Engineer: A tryptophan sits among the helices at this site on bacteriohemerythrin from Ferrovum, and a nanobody lies against it.

The target sequence is MYIHWDKSYEIGNPLIDTEHRLLIMLFRKLDVAIKSAEPEATIMRILLEVKKFADFHFTSEENLMHEVGYPDTAAHEEIHSALLAQLEVMIGRVSKKREMPDDLLYFLNEWILQHIAQEDQKIADFARFSEHRPIGEFTYPEYI

The starting nanobody is EVQLVESGGGLVQAGGSLRLSCVASGITLYKNLLAWYRQPPGNERDWVATILLTLTSYADSVKGRFTVSRDNAKNTLYLQMNSLEPEDTATYYCWDFQNDIWGQGTLVTVSS

In silico complex, binder last:
Amino acid sequence: MYIHWDKSYEIGNPLIDTEHRLLIMLFRKLDVAIKSAEPEATIMRILLEVKKFADFHFTSEENLMHEVGYPDTAAHEEIHSALLAQLEVMIGRVSKKREMPDDLLYFLNEWILQHIAQEDQKIADFARFSEHRPIGEFTYPEYI
Amino acid sequence: EVQLVESGGGLVQAGGSLRLSCVASGITLYKNLLAWYRQPPGNERDWVATILLTLTSYADSVKGRFTVSRDNAKNTLYLQMNSLEPEDTATYYCWDFQNDIWGQGTLVTVSS
Repeated sequence: MYIHWDKSYEIGNPLIDTEHRLLIMLFRKLDVAIKSAEPEATIMRILLEVKKFADFHFTSEENLMHEVGYPDTAAHEEIHSALLAQLEVMIGRVSKKREMPDDLLYFLNEWILQHIAQEDQKIADFARFSEHRPIGEFTYPEYI
Repeated sequence: EVQLVESGGGLVQAGGSLRLSCVASGITLYKNLLAWYRQPPGNERDWVATILLTLTSYADSVKGRFTVSRDNAKNTLYLQMNSLEPEDTATYYCWDFQNDIWGQGTLVTVSS
């Protein structure tokens, strides 16, 4: 599997775009660890890191949706909950040796990155066509 | 008691259409990551399409021709296959990732 940054992952929000880059760096960290045959304990620590950051990232997106008044916030939150639940199931299977770490990496690439490309772009489209927070004016000044 | 049952396979001419169904019992498909795979004769099982809530993903070989969907009231996963080609000939399986359960498969044969 090949994981790299793609311009389609940018939604025009500096915080969220930075978090997308960090997610992809964590996925690459996991891929390198698996291909280097790192100890299971190391792979599981990286998986914990991925899980915690994915949860944080989804929270950041949900906060953005509320801030801009995104009309499909509840539906988007349901997608985030489903993705985290599937990630949890997969991590559990890897820890019990019922699934290979490569299968989890495939899930991360197909579902987390596809979510970024498909659903997070809908938030950006809404913000651009709204009188609230056009993409070019949206900032988080206190912690950038 | 938990099972997935595919149906809707059969013989169809190239350019034709079929809709496959995967009916679940003993589990609820809503919010589960669900997929269609296919196994061509003499080959390994290949991924076709996946659905999670409103998110969908397709293998390049079927994009624009196949559509995956779910009917929550009927607890059924569908695969609409249009513009079928002889290379689509395979046994088609549904898979519930959440429960790690496969159906028994339904054969699709596309004649030239």

How should I read the results?

Analyst: All structures and binding outcomes here are predictions, not measurements. Numbering runs sequentially along each chain, without an antibody scheme. Replacements are always in the nanobody, and each variant is compared with the working design, the best so far.

Engineer: What do L55G and D100Q do? In CDR2, L55 rests against the target's I79, L83, W111 and E119, while D100 in CDR3 grazes its R93.

Analyst: Computed binding goes down, and the variant has no reliable placement. Glycine probably leaves a hydrophobic patch uncovered, though the lost charge at 100 may also matter.

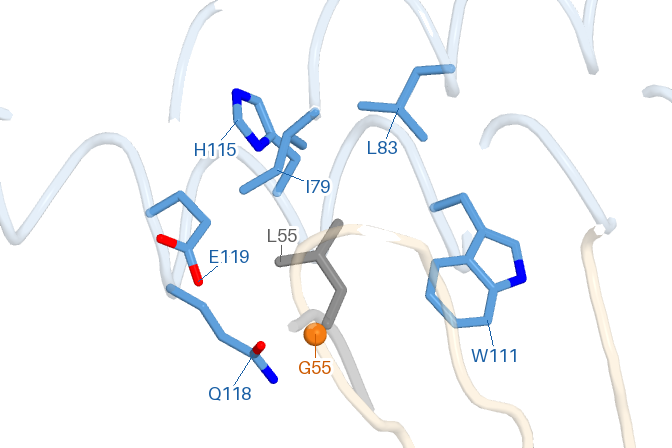
L55G overlaid on the earlier pose near target I79, L83 and W111, with the old side chain gray, the new orange and the target blue. These views use one predicted model apiece and draw its polar contacts as dashes; only those that persist from model to model count as bonds in the text.

Engineer: And L33E with Q98M? L33 in CDR1 touches the target's Q86, F107 and W111; Q98 in CDR3 hydrogen-bonds to its Q86 and, through the backbone, R93.

Analyst: The pair sends computed binding down, leaving the pose uncertain. Burying a carboxylate beside aromatic rings is a plausible cost.

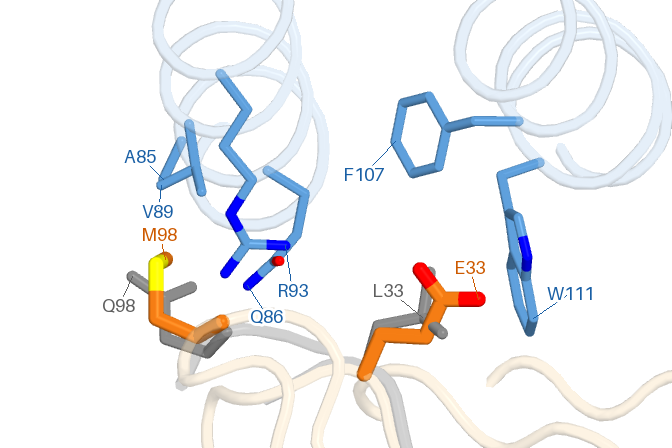
L33E and Q98M overlaid on the earlier pose, with target Q86, R93, F107 and W111.

Engineer: What about K31N with Q98H? K31 in CDR1 forms a salt bridge with the target's E78, and Q98 has those same hydrogen bonds.

Analyst: Computed binding goes down, with no trustworthy pose. Asparagine cannot keep the salt bridge, but the histidine could equally be responsible.

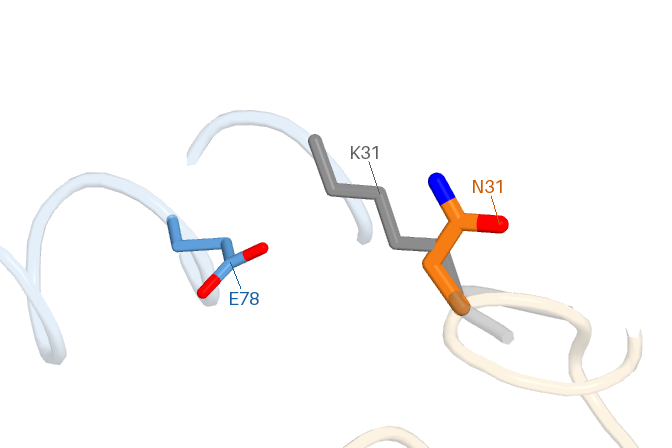
K31N overlaid on the earlier pose beside target E78.

Engineer: Suppose we take L33Q and L55I, changing two leucines that touch the target's W111?

Analyst: Down goes computed binding, and the placement is unclear. Glutamine adds polarity and isoleucine branches nearer the backbone; either might disturb the fit.

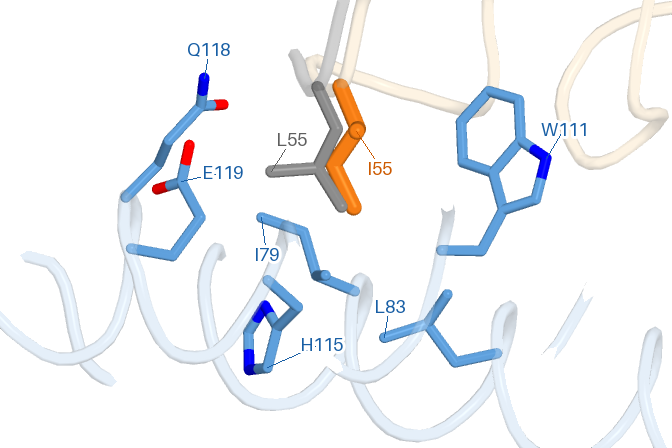
L55I near target I79, L83 and W111.

Engineer: How about L33D with F97L? L33 meets the target's aromatic pair, and F97 in CDR3 covers its Q86, V89 and M90, with a backbone bond to R93.

Analyst: Computed binding goes down, without a dependable pose. Aspartate likely suits the rings poorly, and leucine offers less surface than phenylalanine.

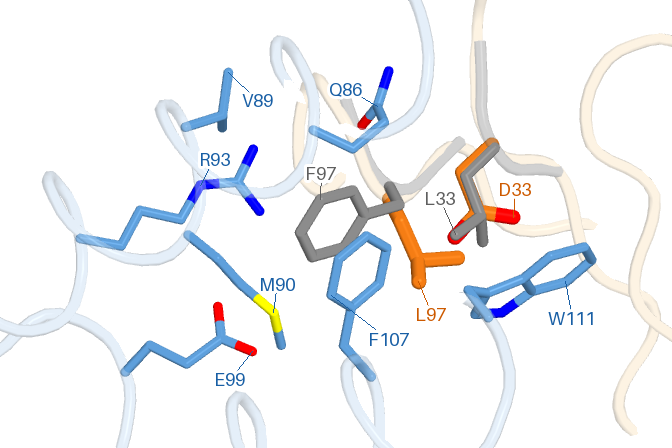
F97L and L33D overlaid on the earlier pose, with target Q86, V89, M90 and W111.

Engineer: What happens with S57R and F97Y? S57 in CDR2 hydrogen-bonds to the target's E110, and F97 lies over its Q86, V89 and M90.

Analyst: Computed binding goes up sharply, making this the working design. R57 forms a salt bridge with the target's E110, hydrogen-bonds to Y106 and leans on W111. Y97 keeps the ring contacts and adds hydrogen bonds to the target's R93 and E99. Both seem to add polar partners while supplying packing, though their shares are unknown. Some contacts lapse, including the nanobody's K31 salt bridge.

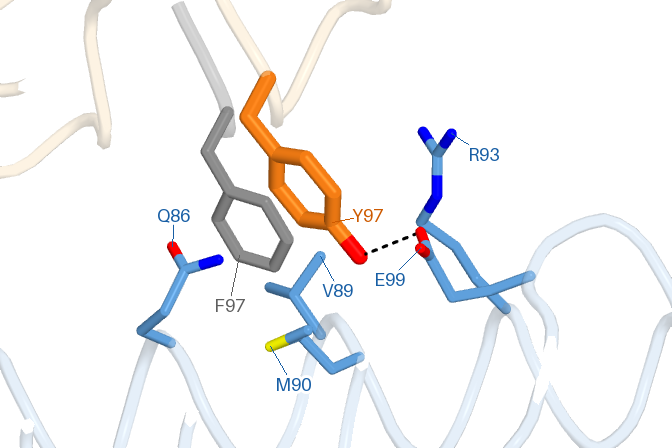
F97Y with target Q86, V89, M90, R93 and E99.

Engineer: And T50S with Q98L? T50 in CDR2 touches the target's W111, and Q98 hydrogen-bonds to its Q86.

Analyst: Computed binding goes up, and both are carried forward. S50 still meets W111, while L98 settles against the target's V89 and makes a backbone bond to R93. Leucine plausibly suits the valine, and the smaller serine may make room, since the nanobody's L33 regains contact with W111.

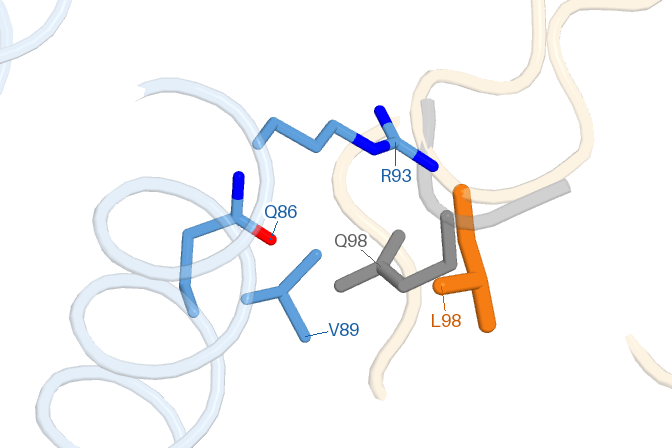
Q98L with target Q86, V89 and R93.

Engineer: What of L33R with Y97F? L33 now touches the target's Q86 and W111, and Y97 bonds to its R93 and E99.

Analyst: This takes computed binding down. R33 hydrogen-bonds to the target's Q86 and lies along F107 and W111, but the nanobody's L52 loses F107. F97 gives up the side-chain hydrogen bonds. Either crowding or the missing hydroxyl could explain it.

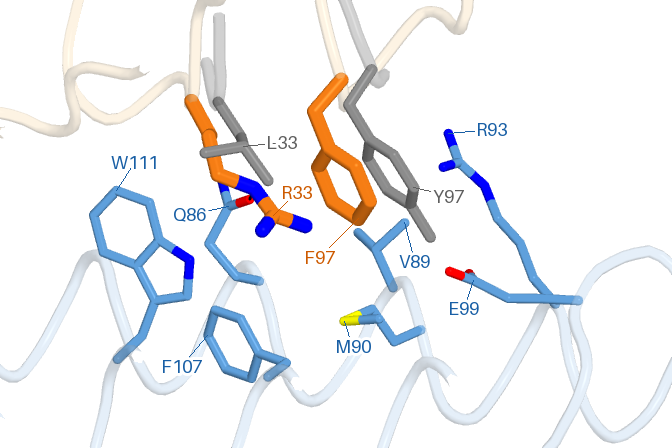
Y97F and L33R with target Q86, R93, E99, F107 and W111.

Engineer: And Y97F alongside Y30S? Y30 in CDR1 hydrogen-bonds to the target's E78, and Y97 to its R93 and E99.

Analyst: Computed binding goes down steeply, and no convincing pose emerges. Both tyrosines lose their hydrogen-bonding reach, so the cause cannot be pinned on one.

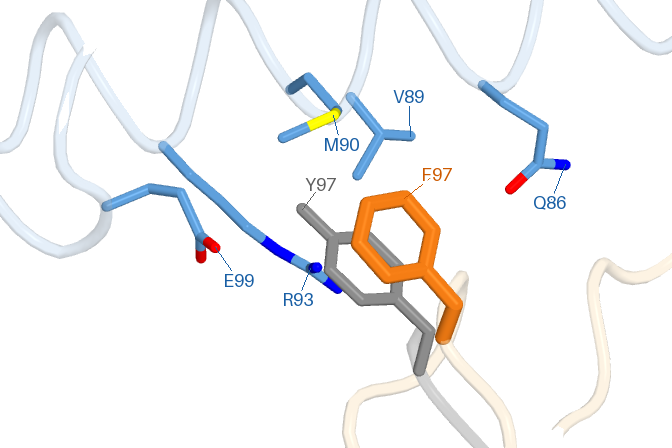
Y97F near target M90, R93 and E99.

Engineer: What about Y30P with D100E? Y30 has that bond to the target's E78, while D100 has no lasting partner.

Analyst: Computed binding goes up by a large margin, giving a new working design. E100 forms salt bridges with the target's R93 and R98, probably thanks to its extra methylene. P30 makes no regular contact, but the nanobody's K31 now engages the target's S81 and A82, and its N32 bonds to Q86. Proline may help shape CDR1, although neither replacement is isolated.

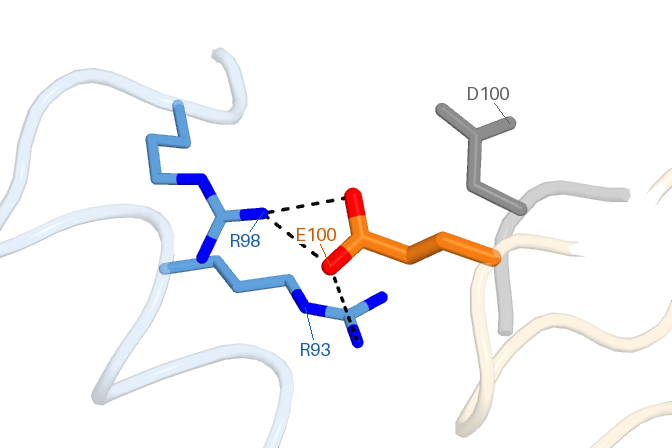
D100E with target R93 and R98.

Engineer: How do L53Y and L98T fare? L53 in CDR2 touches the target's E78, I79 and A82; L98 sits against its V89.

Analyst: Computed binding goes a long way down. Y53 keeps the same neighbors, but T98 loses V89, as does the nanobody's Y97. Its N32 and L33 lose hydrogen bonds to the target's Q86, though K31 regains its salt bridge. Threonine may be too short, or tyrosine may nudge the loops.

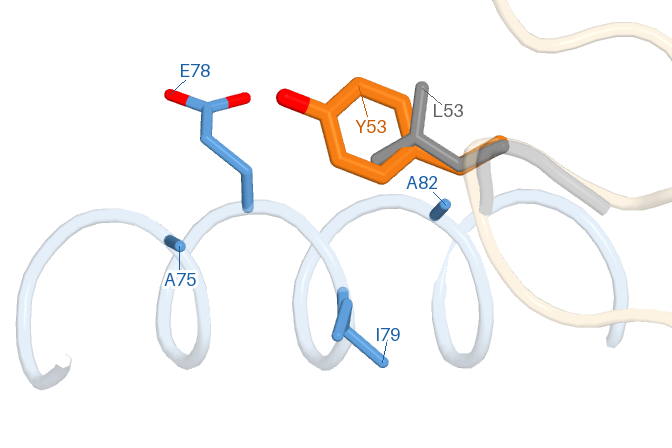
L53Y with target E78, I79 and A82.

Engineer: And Y97W with L98M? Y97 spans the target's Q86, V89, M90, R93 and E99, with L98 beside it on V89.

Analyst: Here computed binding goes down heavily. M98 preserves leucine's contacts, whereas W97 keeps only the backbone bond to R93, and CDR1 loses contacts too. That suggests the larger ring does not fit.

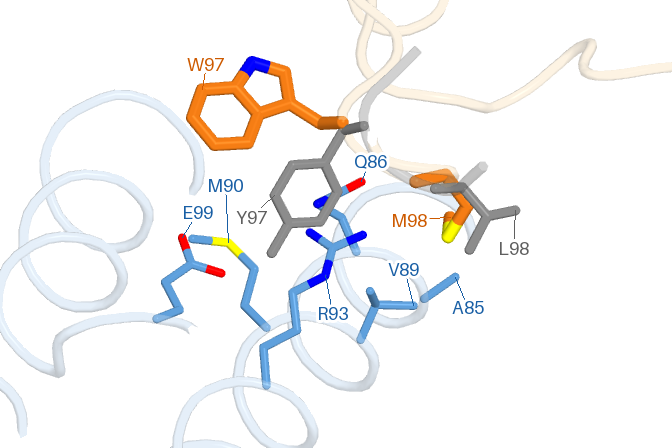
Y97W and L98M with target V89, M90, R93 and E99.

Engineer: What about N32D with L55H? N32 hydrogen-bonds to the target's Q86, and L55 covers its I79, L83 and W111.

Analyst: The variant drives computed binding far down. D32 loses its partner, and H55 gains a hydrogen bond to the target's H115 but leaves L83. The new bond apparently cannot repay those losses.

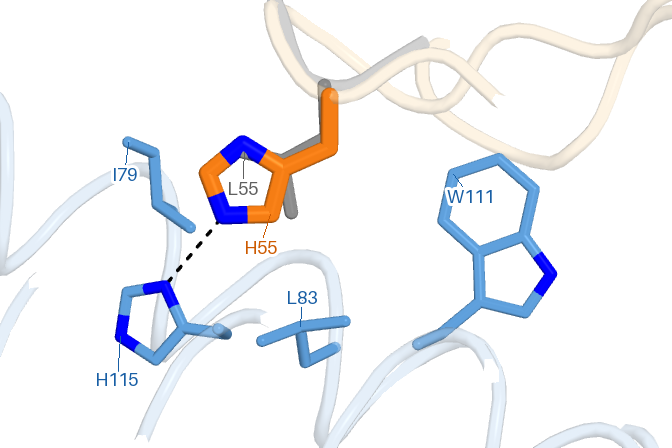
L55H with target I79, L83, W111 and H115.

Engineer: Suppose S50N and Y97N? S50 touches the target's W111, and Y97 stretches from its Q86 to E99.

Analyst: Computed binding goes down. N50 still touches W111. N97 hydrogen-bonds to the target's Q86 and R93 but loses the ring's packing and the E99 bond, which is the likelier cost.

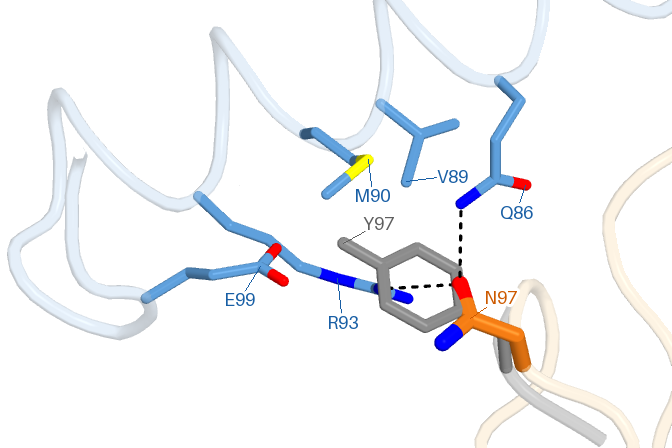
Y97N with target Q86, M90, R93 and E99.

Engineer: And L53Y with E100Q? L53 lies on the target's E78, I79 and A82, while E100 pairs with its R93 and R98.

Analyst: With these, computed binding goes down. Y53 again keeps its neighbors and the nanobody's K31 salt bridge returns. Q100 hydrogen-bonds to R93, but its salt bridges vanish, as do the backbone bonds from nanobody positions 97 and 98. The charge probably helps anchor CDR3.

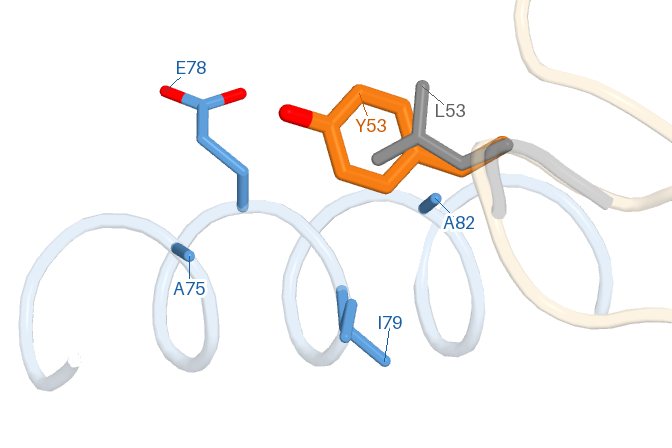
L53Y beside target A75, E78, I79 and A82.

Engineer: What do L33G and L98E do? L33 contacts the target's Q86, F107 and W111, and L98 its V89 and R93.

Analyst: They push computed binding down substantially. G33 only brushes Q86, E98 scarcely reaches V89, and the nanobody's K31 and N32 lose their hydrogen bonds. Removing hydrophobic cover in both places likely loosens the interface.

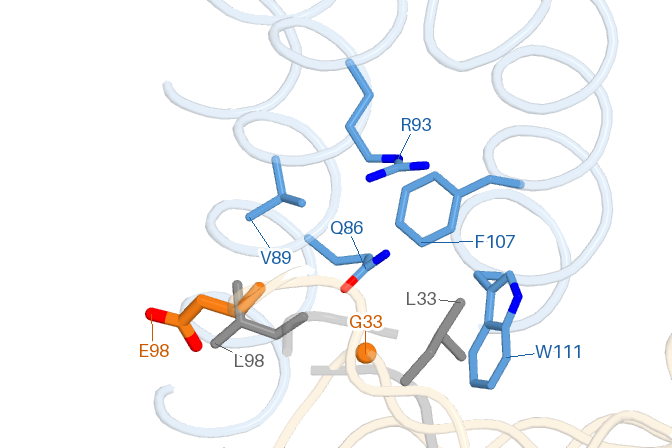
L33G and L98E with target Q86, V89, F107 and W111.

Engineer: How about R57T with Y97F? R57 engages the target's Y106, E110 and W111, and Y97 hydrogen-bonds to its E99.

Analyst: Computed binding goes down markedly, and the pose becomes unreliable. Threonine lacks arginine's charge and reach, and phenylalanine lacks the hydroxyl, so both may contribute.

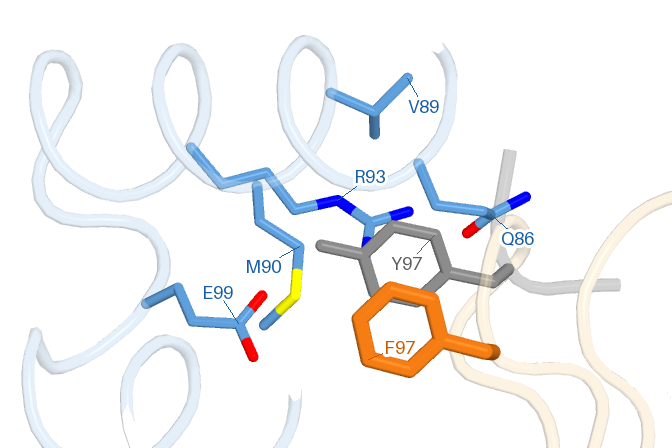
Y97F near target Q86, V89, R93 and E99.

Engineer: And L52F with E100P? L52 in CDR2 nestles among the target's A82, L83, Q86, F107 and W111; E100 bridges its R93 and R98.

Analyst: Computed binding goes far down, with no credible placement. Phenylalanine may overfill a snug space, while proline removes the charge and constrains the backbone.

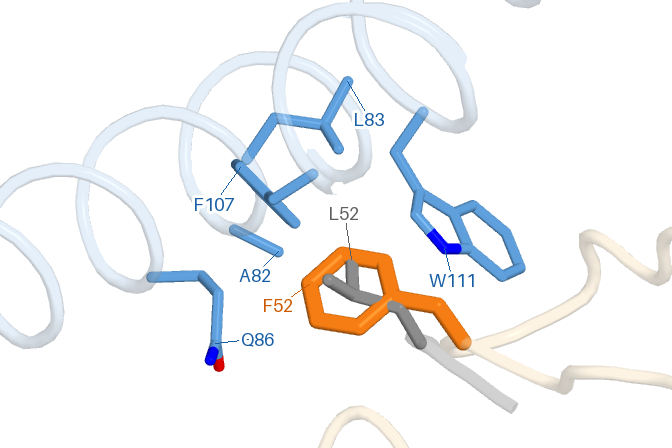
L52F with target A82, L83, Q86, F107 and W111.

Engineer: Which design comes out best overall?

Analyst: The one carrying Y30P, T50S, S57R, F97Y, Q98L and D100E. Its computed binding is far above the start, with a confidently predicted interface.

Its sequence is EVQLVESGGGLVQAGGSLRLSCVASGITLPKNLLAWYRQPPGNERDWVASILLTLTRYADSVKGRFTVSRDNAKNTLYLQMNSLEPEDTATYYCWDYLNEIWGQGTLVTVSS

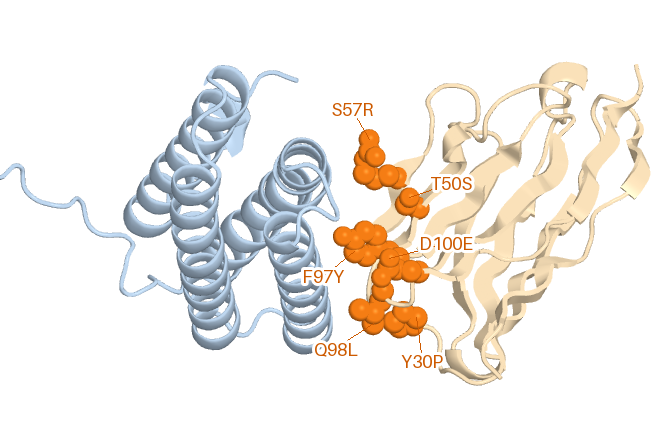
The final complex, with the target pale blue, the nanobody pale orange and the changed side chains as orange spheres.

Engineer: So what does this target want from a binder?

Analyst: The predictions favor a hydrophobic center with matched polar partners around it, though paired replacements leave individual credit uncertain. Nanobody leucines at 33, 52, 53 and 55 cover the target's I79, A82, L83, F107 and W111, with a small serine at 50 alongside. Tyrosine at 97 and leucine at 98 cover the target's V89, with the tyrosine also meeting M90 and bonding to E99.

At the edges, they favor arginine at 57 for the target's E110 and Y106, and glutamate at 100 for its R93 and R98. In CDR1, proline at 30 accompanies hydrogen bonds from K31 and N32 to the target's S81 and Q86. They disfavor charge, polarity or glycine in place of the central leucines, larger rings at 52, 53 or 97, and losing the hydroxyl at 97 or the charges at 57 and 100.